The target is an ASCH domain-containing protein from Thermoprotei.

Target sequence: MPRPLMFSKKYLEDLLKGTKLSTVRLGNVKYRVGDEVLVYCGGLVLGRARITGVKRKRFIDLTEEDAVMDGFPSLRDLLKALKQHYPNLKANTPLTVIRFEWIEKFEAPLSDTEYSWRYELPPIEVARLALEKLNSLSLDERIVLEALVEGGSVRAAARKLGGLSLRPLVRGVLRHAAEKLVEKGLLRYRV

Starting minibinder sequence: MTEEEQKRIMYLAFKVKSGEVKKMLPGLSDEEILAKFEKLKKEGAKEEVVSMDPEEAVERVLQ

The two are predicted to dock like this:
């Protein structure tokens, strides 16, 4: 299962165009050259990529090439964006520049729920199994999963819980429960 | 749902979002992440925080 590489929705067009082939992260990262990743952006799965570079740099050592690869017209624009993300940057601040190449870009980007549902059972059946088998669920996690089973969809569950803004909560609880079921050997990933 | 159940569900939503952000920002402590989320909550951005995708939440935490 490829690890996620996550991007802010504001980079969606640059990622889709293929002009953004790197990202700058604060401090150390756990990606290695050769890793395959799933690229997420704004709740969409854009495709599969391979990490081609992992370089530790200080903030002061960033270059115009780093900016162009990151999808910016200039180093000045990259530095401005980084300061908006990381207001306490100093010349010595350690950063990691992660470079990647696309393996496969999806023609129609998938919602996270359409692509990332990696379990052998459908979402509602996973929710039922979790309610039946997991004794570690909190009362509030049970309320969320019960709303999902009763509602028949993430959207319906969110409405029952107080509004559509709670769809990420429903998805998060469901995914957490699914992983617990996998840990207990009660659920497997899809092939 | 009762008002108290709705408060607990919203708190759970904050916890879930915080955990997602922590996975993407291992250099920040749990306390730092929670403090920034509490600041956003006080500014009246409660529903926005729980509704945003994890990447956007990371950006808001880093501001």
């Amino acid at each position: 299962m490829p690890r996620p590489l996550m991007f802010s929705k504001k980079y969606l067009e640059d990622l889709l165009k293929g002009t953004k082939l790197s990202t700058v992260r604060l401090g150390n990262v756990k990606y290695r050259v050769g890793d395959e990743v799933l690229v997420y952006c704004g709740g969409l799965v854009l495709g599969r990529a391979r990490i081609t570079g992992v370089k530790r740099k200080r903030f002061i050592d960033l270059t115009e090439e780093d900016a162009v690869m990151d999808g910016f017209p200039s180093l000045r624009d990259l530095l401005k964006a980084l300061k908006q993300h990381y207001p306490n940057l100093k010349a010595n601040t350690p950063l990691t520049v992660i470079r990647f190449e696309w393996i496969e870009k999806f023609e129609a980007p998938l919602s996270d729920t359409e692509y990332s549902w990696r379990y052998e059972l459908p979402p509602i059946e996973v929710a039922r199994l979790a309610l039946e088998k997991l004794n570690s669920l909190s009362l509030d996690e049970r309320i969320v999963l019960e709303a999902l089973v009763e509602g028949g969809s993430v959207r319906a569950a969110a409405r029952k819980l107080g509004g559509l803004s709670l769809r990420p909560l429903v998805r998060g609880v469901l995914r957490h429960a699914a992983e617990k079921l996998v840990e207990k050997g009660l659920l497997r990933y899809r092939v | 749902m009762t008002e108290e159940e709705q408060k607990r569900i919203m708190y759970l939503a904050f916890k879930v979002k915080s955990g997602e952000v922590k996975k993407m920002l291992p250099g920040l402590s749990d306390e730092e992440i929670l403090a920034k989320f509490e600041k956003l909550k006080k500014e009246g951005a409660k529903e926005e925080v729980v509704s945003m995708d994890p990447e956007e939440a990371v950006e808001r935490v880093l501001q």

All structures and binding outcomes described here are computed predictions, not measurements.

## Trial 1: Position 17

Changing the binder's lysine 17 to tyrosine makes it less likely to bind than the starting design, by the model. Lys17 lies in helix 1 and only grazes the target's Pro168. The tyrosine variant cannot be placed on the target with confidence, so its contacts are unknown. A rigid aromatic ring may fit this edge of the interface less well than a slender, flexible lysine.

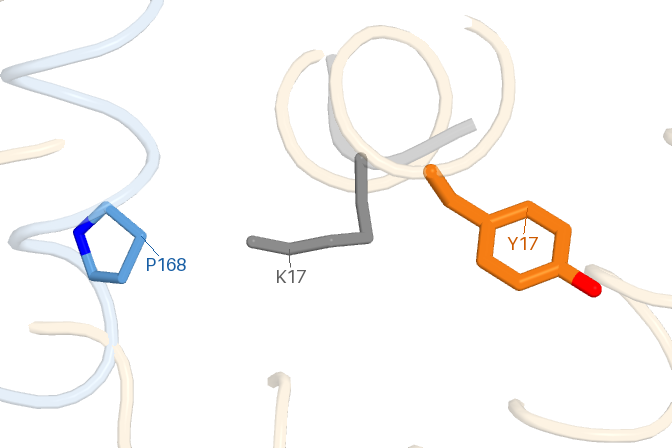
Lysine 17 to tyrosine near target Pro168, with the variant laid onto the earlier pose, the old side chain in gray, the new one in orange and the target in blue. Throughout, dashed lines are the polar contacts of just the one model drawn; the text goes by what most predictions agree on, which may be fewer bonds.

## Trial 2: Position 24

The substitution of methionine 24 to arginine comes out behind the starting design in the prediction. Met24, further along helix 1, rests against the target's Met6, whereas the variant has no reliable bound arrangement. Arginine is also long and flexible, but its charged tip is probably a poor replacement for a nonpolar thioether.

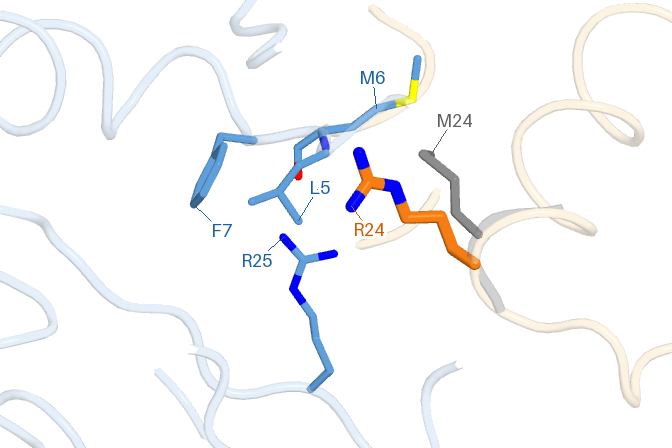
Methionine 24 to arginine, overlaid on the earlier pose, with target Leu5, Met6, Phe7 and Arg25.

## Trial 3: Position 59

With glutamate 59 to asparagine, the prediction is essentially unchanged, and the starting design remains the incumbent. In helix 4, Glu59 forms a hydrogen bond with target Ser8 and a salt bridge with target Lys10, and lies against target His85. The shorter, neutral Asn59 instead leans on target Tyr86 and hydrogen bonds to it.

The binder also shifts. Its Glu55 leaves target Phe7 and Ser8 for a salt bridge with target Arg25, its Leu62 meets target Leu26, and its Glu56 loses a salt bridge with target Lys9. The even exchange suggests that helix 4 has no strongly preferred set of partners.

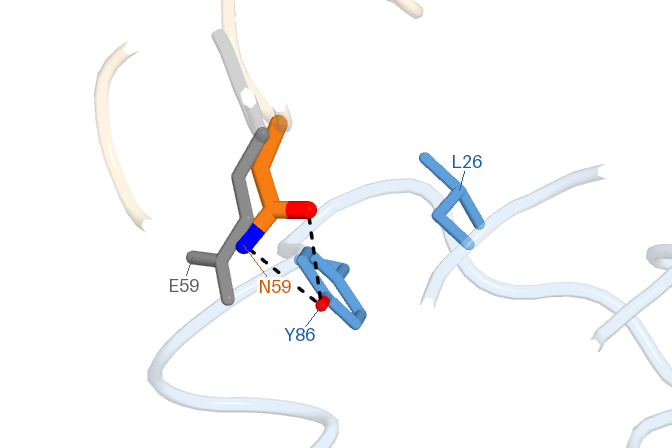
Glutamate 59 to asparagine, with the old binder laid onto the new pose beside target Leu26 and Tyr86.

## Trial 4: Position 50

Changing valine 50 to isoleucine puts the design ahead in the prediction, and it becomes the incumbent. Both side chains, in helix 3, make only glancing contact with target Ser165, Leu166 and Pro168. Elsewhere, the binder's Asp53 gains a salt bridge with target Arg171, while its Glu55 parts from target Phe7 and Ser8 and its Glu56 from target Lys9. The extra carbon may adjust how helix 3 settles, though the contacts at position 50 do not themselves explain the gain.

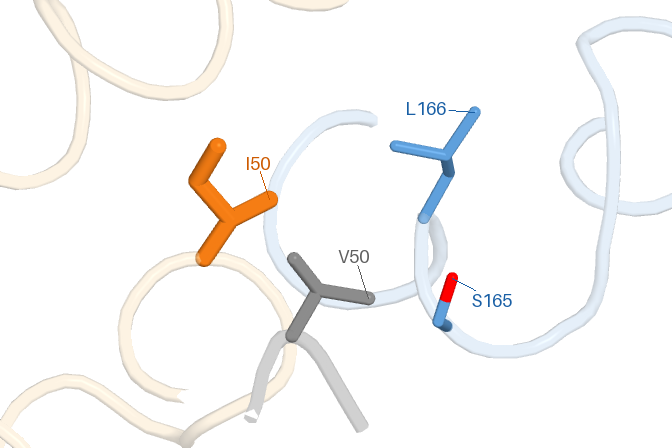
Valine 50 to isoleucine, shown with target Ser165 and Leu166.

## Trial 5: Position 24

By the model, methionine 24 to proline leaves the design far less likely to bind than the incumbent. Methionine lies against target Met6, but no dependable complex emerges with proline. Proline lacks the backbone amide hydrogen used in helical hydrogen bonding, so it may distort helix 1 as well as shortening the side chain's reach.

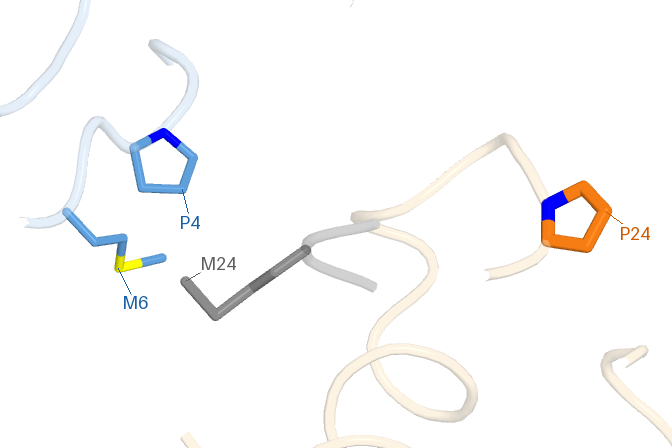
Methionine 24 to proline, superimposed on the earlier pose, with target Pro4 and Met6.

## Trial 6: Position 24

The variant with methionine 24 to isoleucine comes out far behind in the prediction. Its position on the target is uncertain, so nothing can be said about what replaces the contact with target Met6. Being hydrophobic is apparently not enough here. Isoleucine is shorter than methionine and branches next to the backbone, which may keep it from filling the same space.

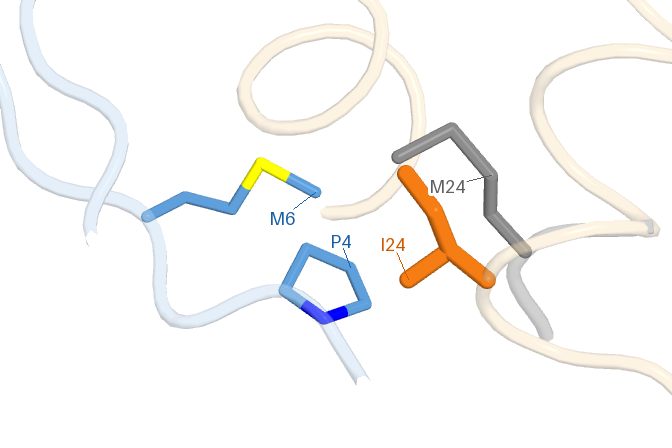
Methionine 24 to isoleucine, laid onto the earlier pose near target Pro4 and Met6.

## Trial 7: Position 17

Changing lysine 17 to arginine makes binding much less likely, by the model. The incumbent's lysine just brushes target Pro168, and the variant yields no trustworthy pose. Arginine keeps the positive charge, so charge alone cannot explain the preference for lysine. Both arginine and tyrosine end in broad, flat groups that may be hard to accommodate, although so light a contact offers little evidence.

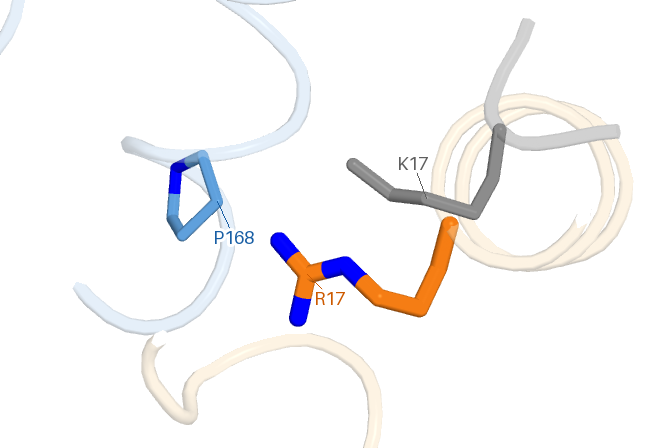
Lysine 17 to arginine beside target Pro168.

## Trial 8: Position 59

With glutamate 59 to histidine, the design falls behind the incumbent in the prediction. By this stage Glu59 only skims target Ser8, and His59 makes similarly faint contact with target His85 and Tyr86. The binder shifts, and its Met24 comes away from target Met6. Since neutral asparagine is tolerated in the starting design, this particular rearrangement may matter more than the loss of negative charge.

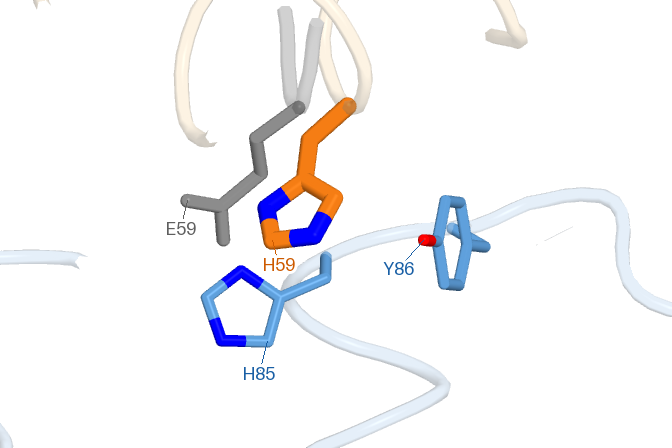
Glutamate 59 to histidine, with the old binder overlaid on the new pose near target His85 and Tyr86.

## Trial 9: Position 18

The substitution of serine 18 to methionine makes the design more likely to bind, by the model, and is carried forward with Ile50. Neither residue at this helix 1 position keeps a steady contact with the target. Nearer the start of the helix, however, the binder's Gln6 gains a hydrogen bond to the backbone of target Leu161. Methionine favors helices more than serine does, so the benefit may come indirectly from a better supported helix 1.

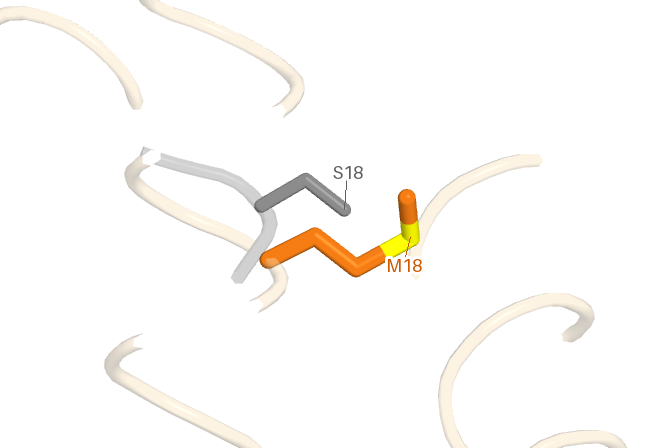
Serine 18 to methionine, with no target residue close enough to be drawn.

## Trial 10: Position 24

Changing methionine 24 to valine drops the design far behind in the prediction. Where methionine reaches target Met6, valine has no lasting target contact, and the hydrogen bond from binder Gln6 to target Leu161 also disappears. Valine branches at the same point as isoleucine and is shorter still, which supports the inference that this position needs reach and a side chain that sits comfortably in a helix.

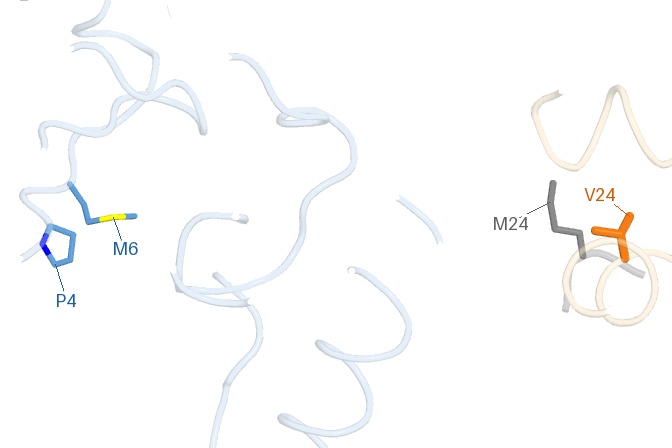
Methionine 24 to valine, shown with target Pro4 and Met6.

## Trial 11: Position 52

A binder with methionine 52 to leucine is far less likely to bind than the incumbent, by the model. Met52 sits in the loop between helices 3 and 4 and touches target Pro168 only lightly. The leucine variant has no convincing placement on the target. The slight contact does not explain so large a loss, but leucine's branched shape might disturb the packing of the loop.

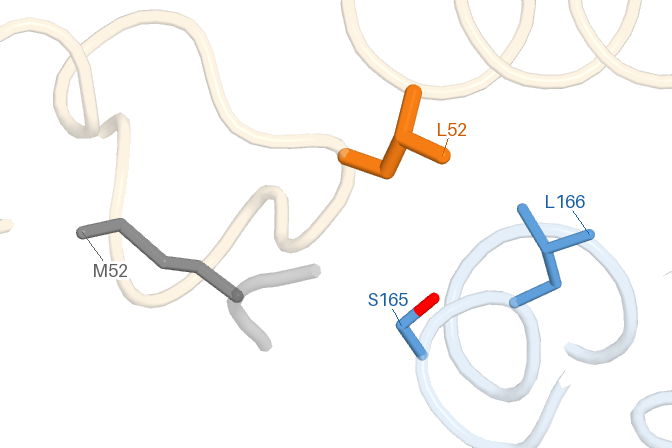
Methionine 52 to leucine, overlaid on the earlier pose, with target Ser165 and Leu166.

## Trial 12: Position 49

The substitution of valine 49 to isoleucine comes out ahead in the prediction and joins Met18 and Ile50 in the incumbent. This helix 3 position has no consistent target contact before or after, so the interface offers no direct explanation. A slightly larger hydrophobic side chain may improve packing within the binder.

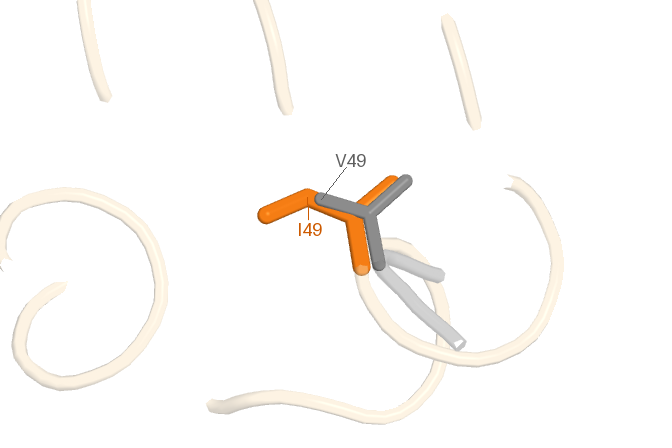
Valine 49 to isoleucine, with no target residue near enough to appear.

## Trial 13: Position 50

Returning isoleucine 50 to valine leaves the design about as likely to bind, by the model, and the incumbent keeps Ile50. Either residue just grazes target Ser165, Leu166 and Pro168. Isoleucine's earlier advantage is no longer evident with Met18 and Ile49 present, which suggests that the value of a substitution depends on the sequence around it.

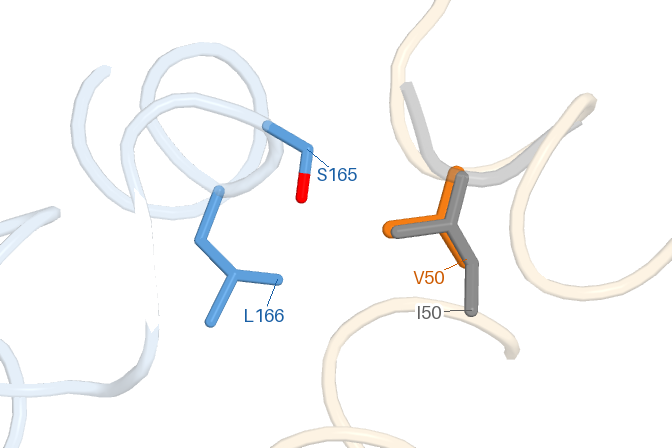
Isoleucine 50 to valine, with the old binder laid onto the new pose beside target Ser165 and Leu166.

## Trial 14: Position 50

With isoleucine 50 to threonine, the design comes out far behind in the prediction. Threonine retains the faint contacts with target Ser165 and Pro168 but not the one with Leu166. It is close to valine in size and shape, with a hydroxyl in place of a methyl group. Because valine is tolerated, polarity is the likely problem, perhaps because the hydroxyl sits in nonpolar surroundings without a hydrogen bonding partner.

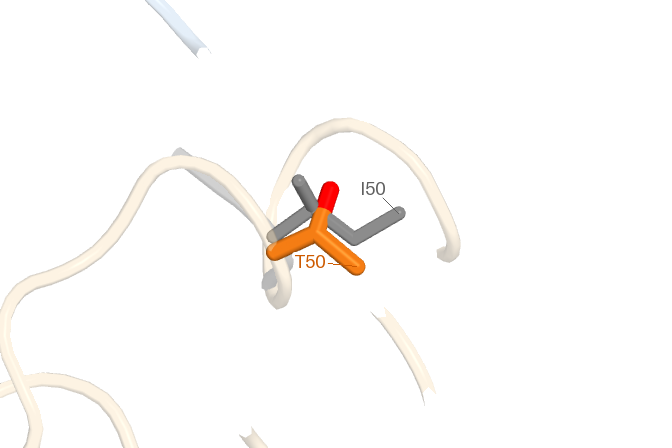
Isoleucine 50 to threonine, with the old binder laid onto the new pose and no target residue close enough to be drawn.

## Trial 15: Position 24

By the model, methionine 24 to glutamate makes binding far less likely. In the present incumbent Met24 no longer holds a steady target contact, yet the glutamate variant cannot be positioned reliably. Contact with target Met6 therefore seems insufficient to explain this position's sensitivity. Taken together, the charged, branched and proline replacements suggest that a flexible, unbranched, nonpolar side chain may be important to the binder's own structure.

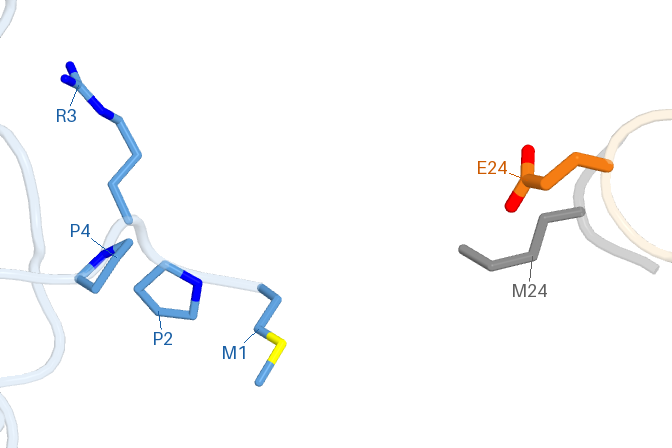
Methionine 24 to glutamate, shown with target Met1, Pro2, Arg3 and Pro4.

## Trial 16: Position 53

Changing aspartate 53 to tyrosine puts the design far behind the incumbent in the prediction. From the loop after helix 3, Asp53 forms a salt bridge with target Arg171, although it also lies near the like charge of target Asp112. Tyr53 gives up that bridge and rests against target Gly43.

As the binder shifts, its Ile9 gains contact with target Asp140, its Val16 loses target Leu169, and its Glu55 moves away from target Asp112. The lost salt bridge and hydrophobic contact probably outweigh any relief from charge repulsion.

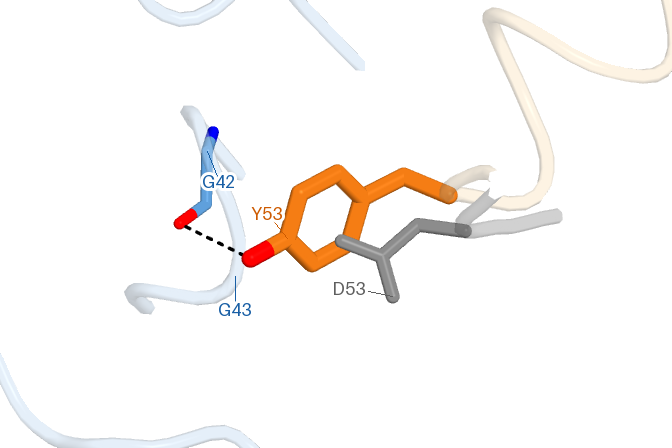
Aspartate 53 to tyrosine, with the old binder superimposed on the new pose near target Gly42 and Gly43.

## The resulting design

The best design in the series carries serine 18 to methionine, valine 49 to isoleucine and valine 50 to isoleucine. It comes out far ahead of the starting design in the prediction, and its interface is modelled with confidence.

Final sequence: MTEEEQKRIMYLAFKVKMGEVKKMLPGLSDEEILAKFEKLKKEGAKEEIISMDPEEAVERVLQ

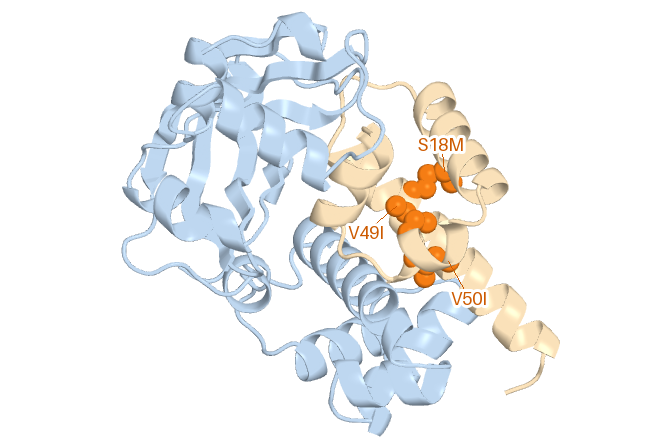
The whole final complex, with the target in pale blue, the binder in pale orange and the side chains that differ from the start as orange spheres.

## What the target wants from a binder

The predictions favor an interface carried largely by helix 1. The binder's Leu12, Ala13 and Val16 present a nonpolar face to target Leu169, with Leu12 also against target Asp140 and Glu141, and Val16 against target Gly172. The binder's Arg8 supplies a positive charge for target Asp140, and its Met1 lies on target Leu161. Further along the binder, the small Ser51 meets target Ser165, the acidic Asp53 pairs with target Arg171, and Glu55 rests on target Met6. Of these positions only 53 is varied, so the others are supported by the modelled structure alone. Both Asp53 and Glu55 sit near the like charge of target Asp112, but aspartate is still strongly preferred to tyrosine at 53.

Binder positions with little or no target contact also matter. The predictions favor methionine at 18, isoleucine at 49 and a nonpolar isoleucine or valine at 50, along with keeping Lys17, Met24 and Met52. Position 59 accepts asparagine in the starting design without gaining from it.

The predictions argue against tyrosine or arginine at 17, charged or branched residues or proline at 24, threonine at 50, leucine at 52 and histidine at 59. Overall, they favor preserving the nonpolar face of helix 1 and the salt bridges to target Asp140 and Arg171, while adding modest hydrophobic bulk at the positions that appear to support them.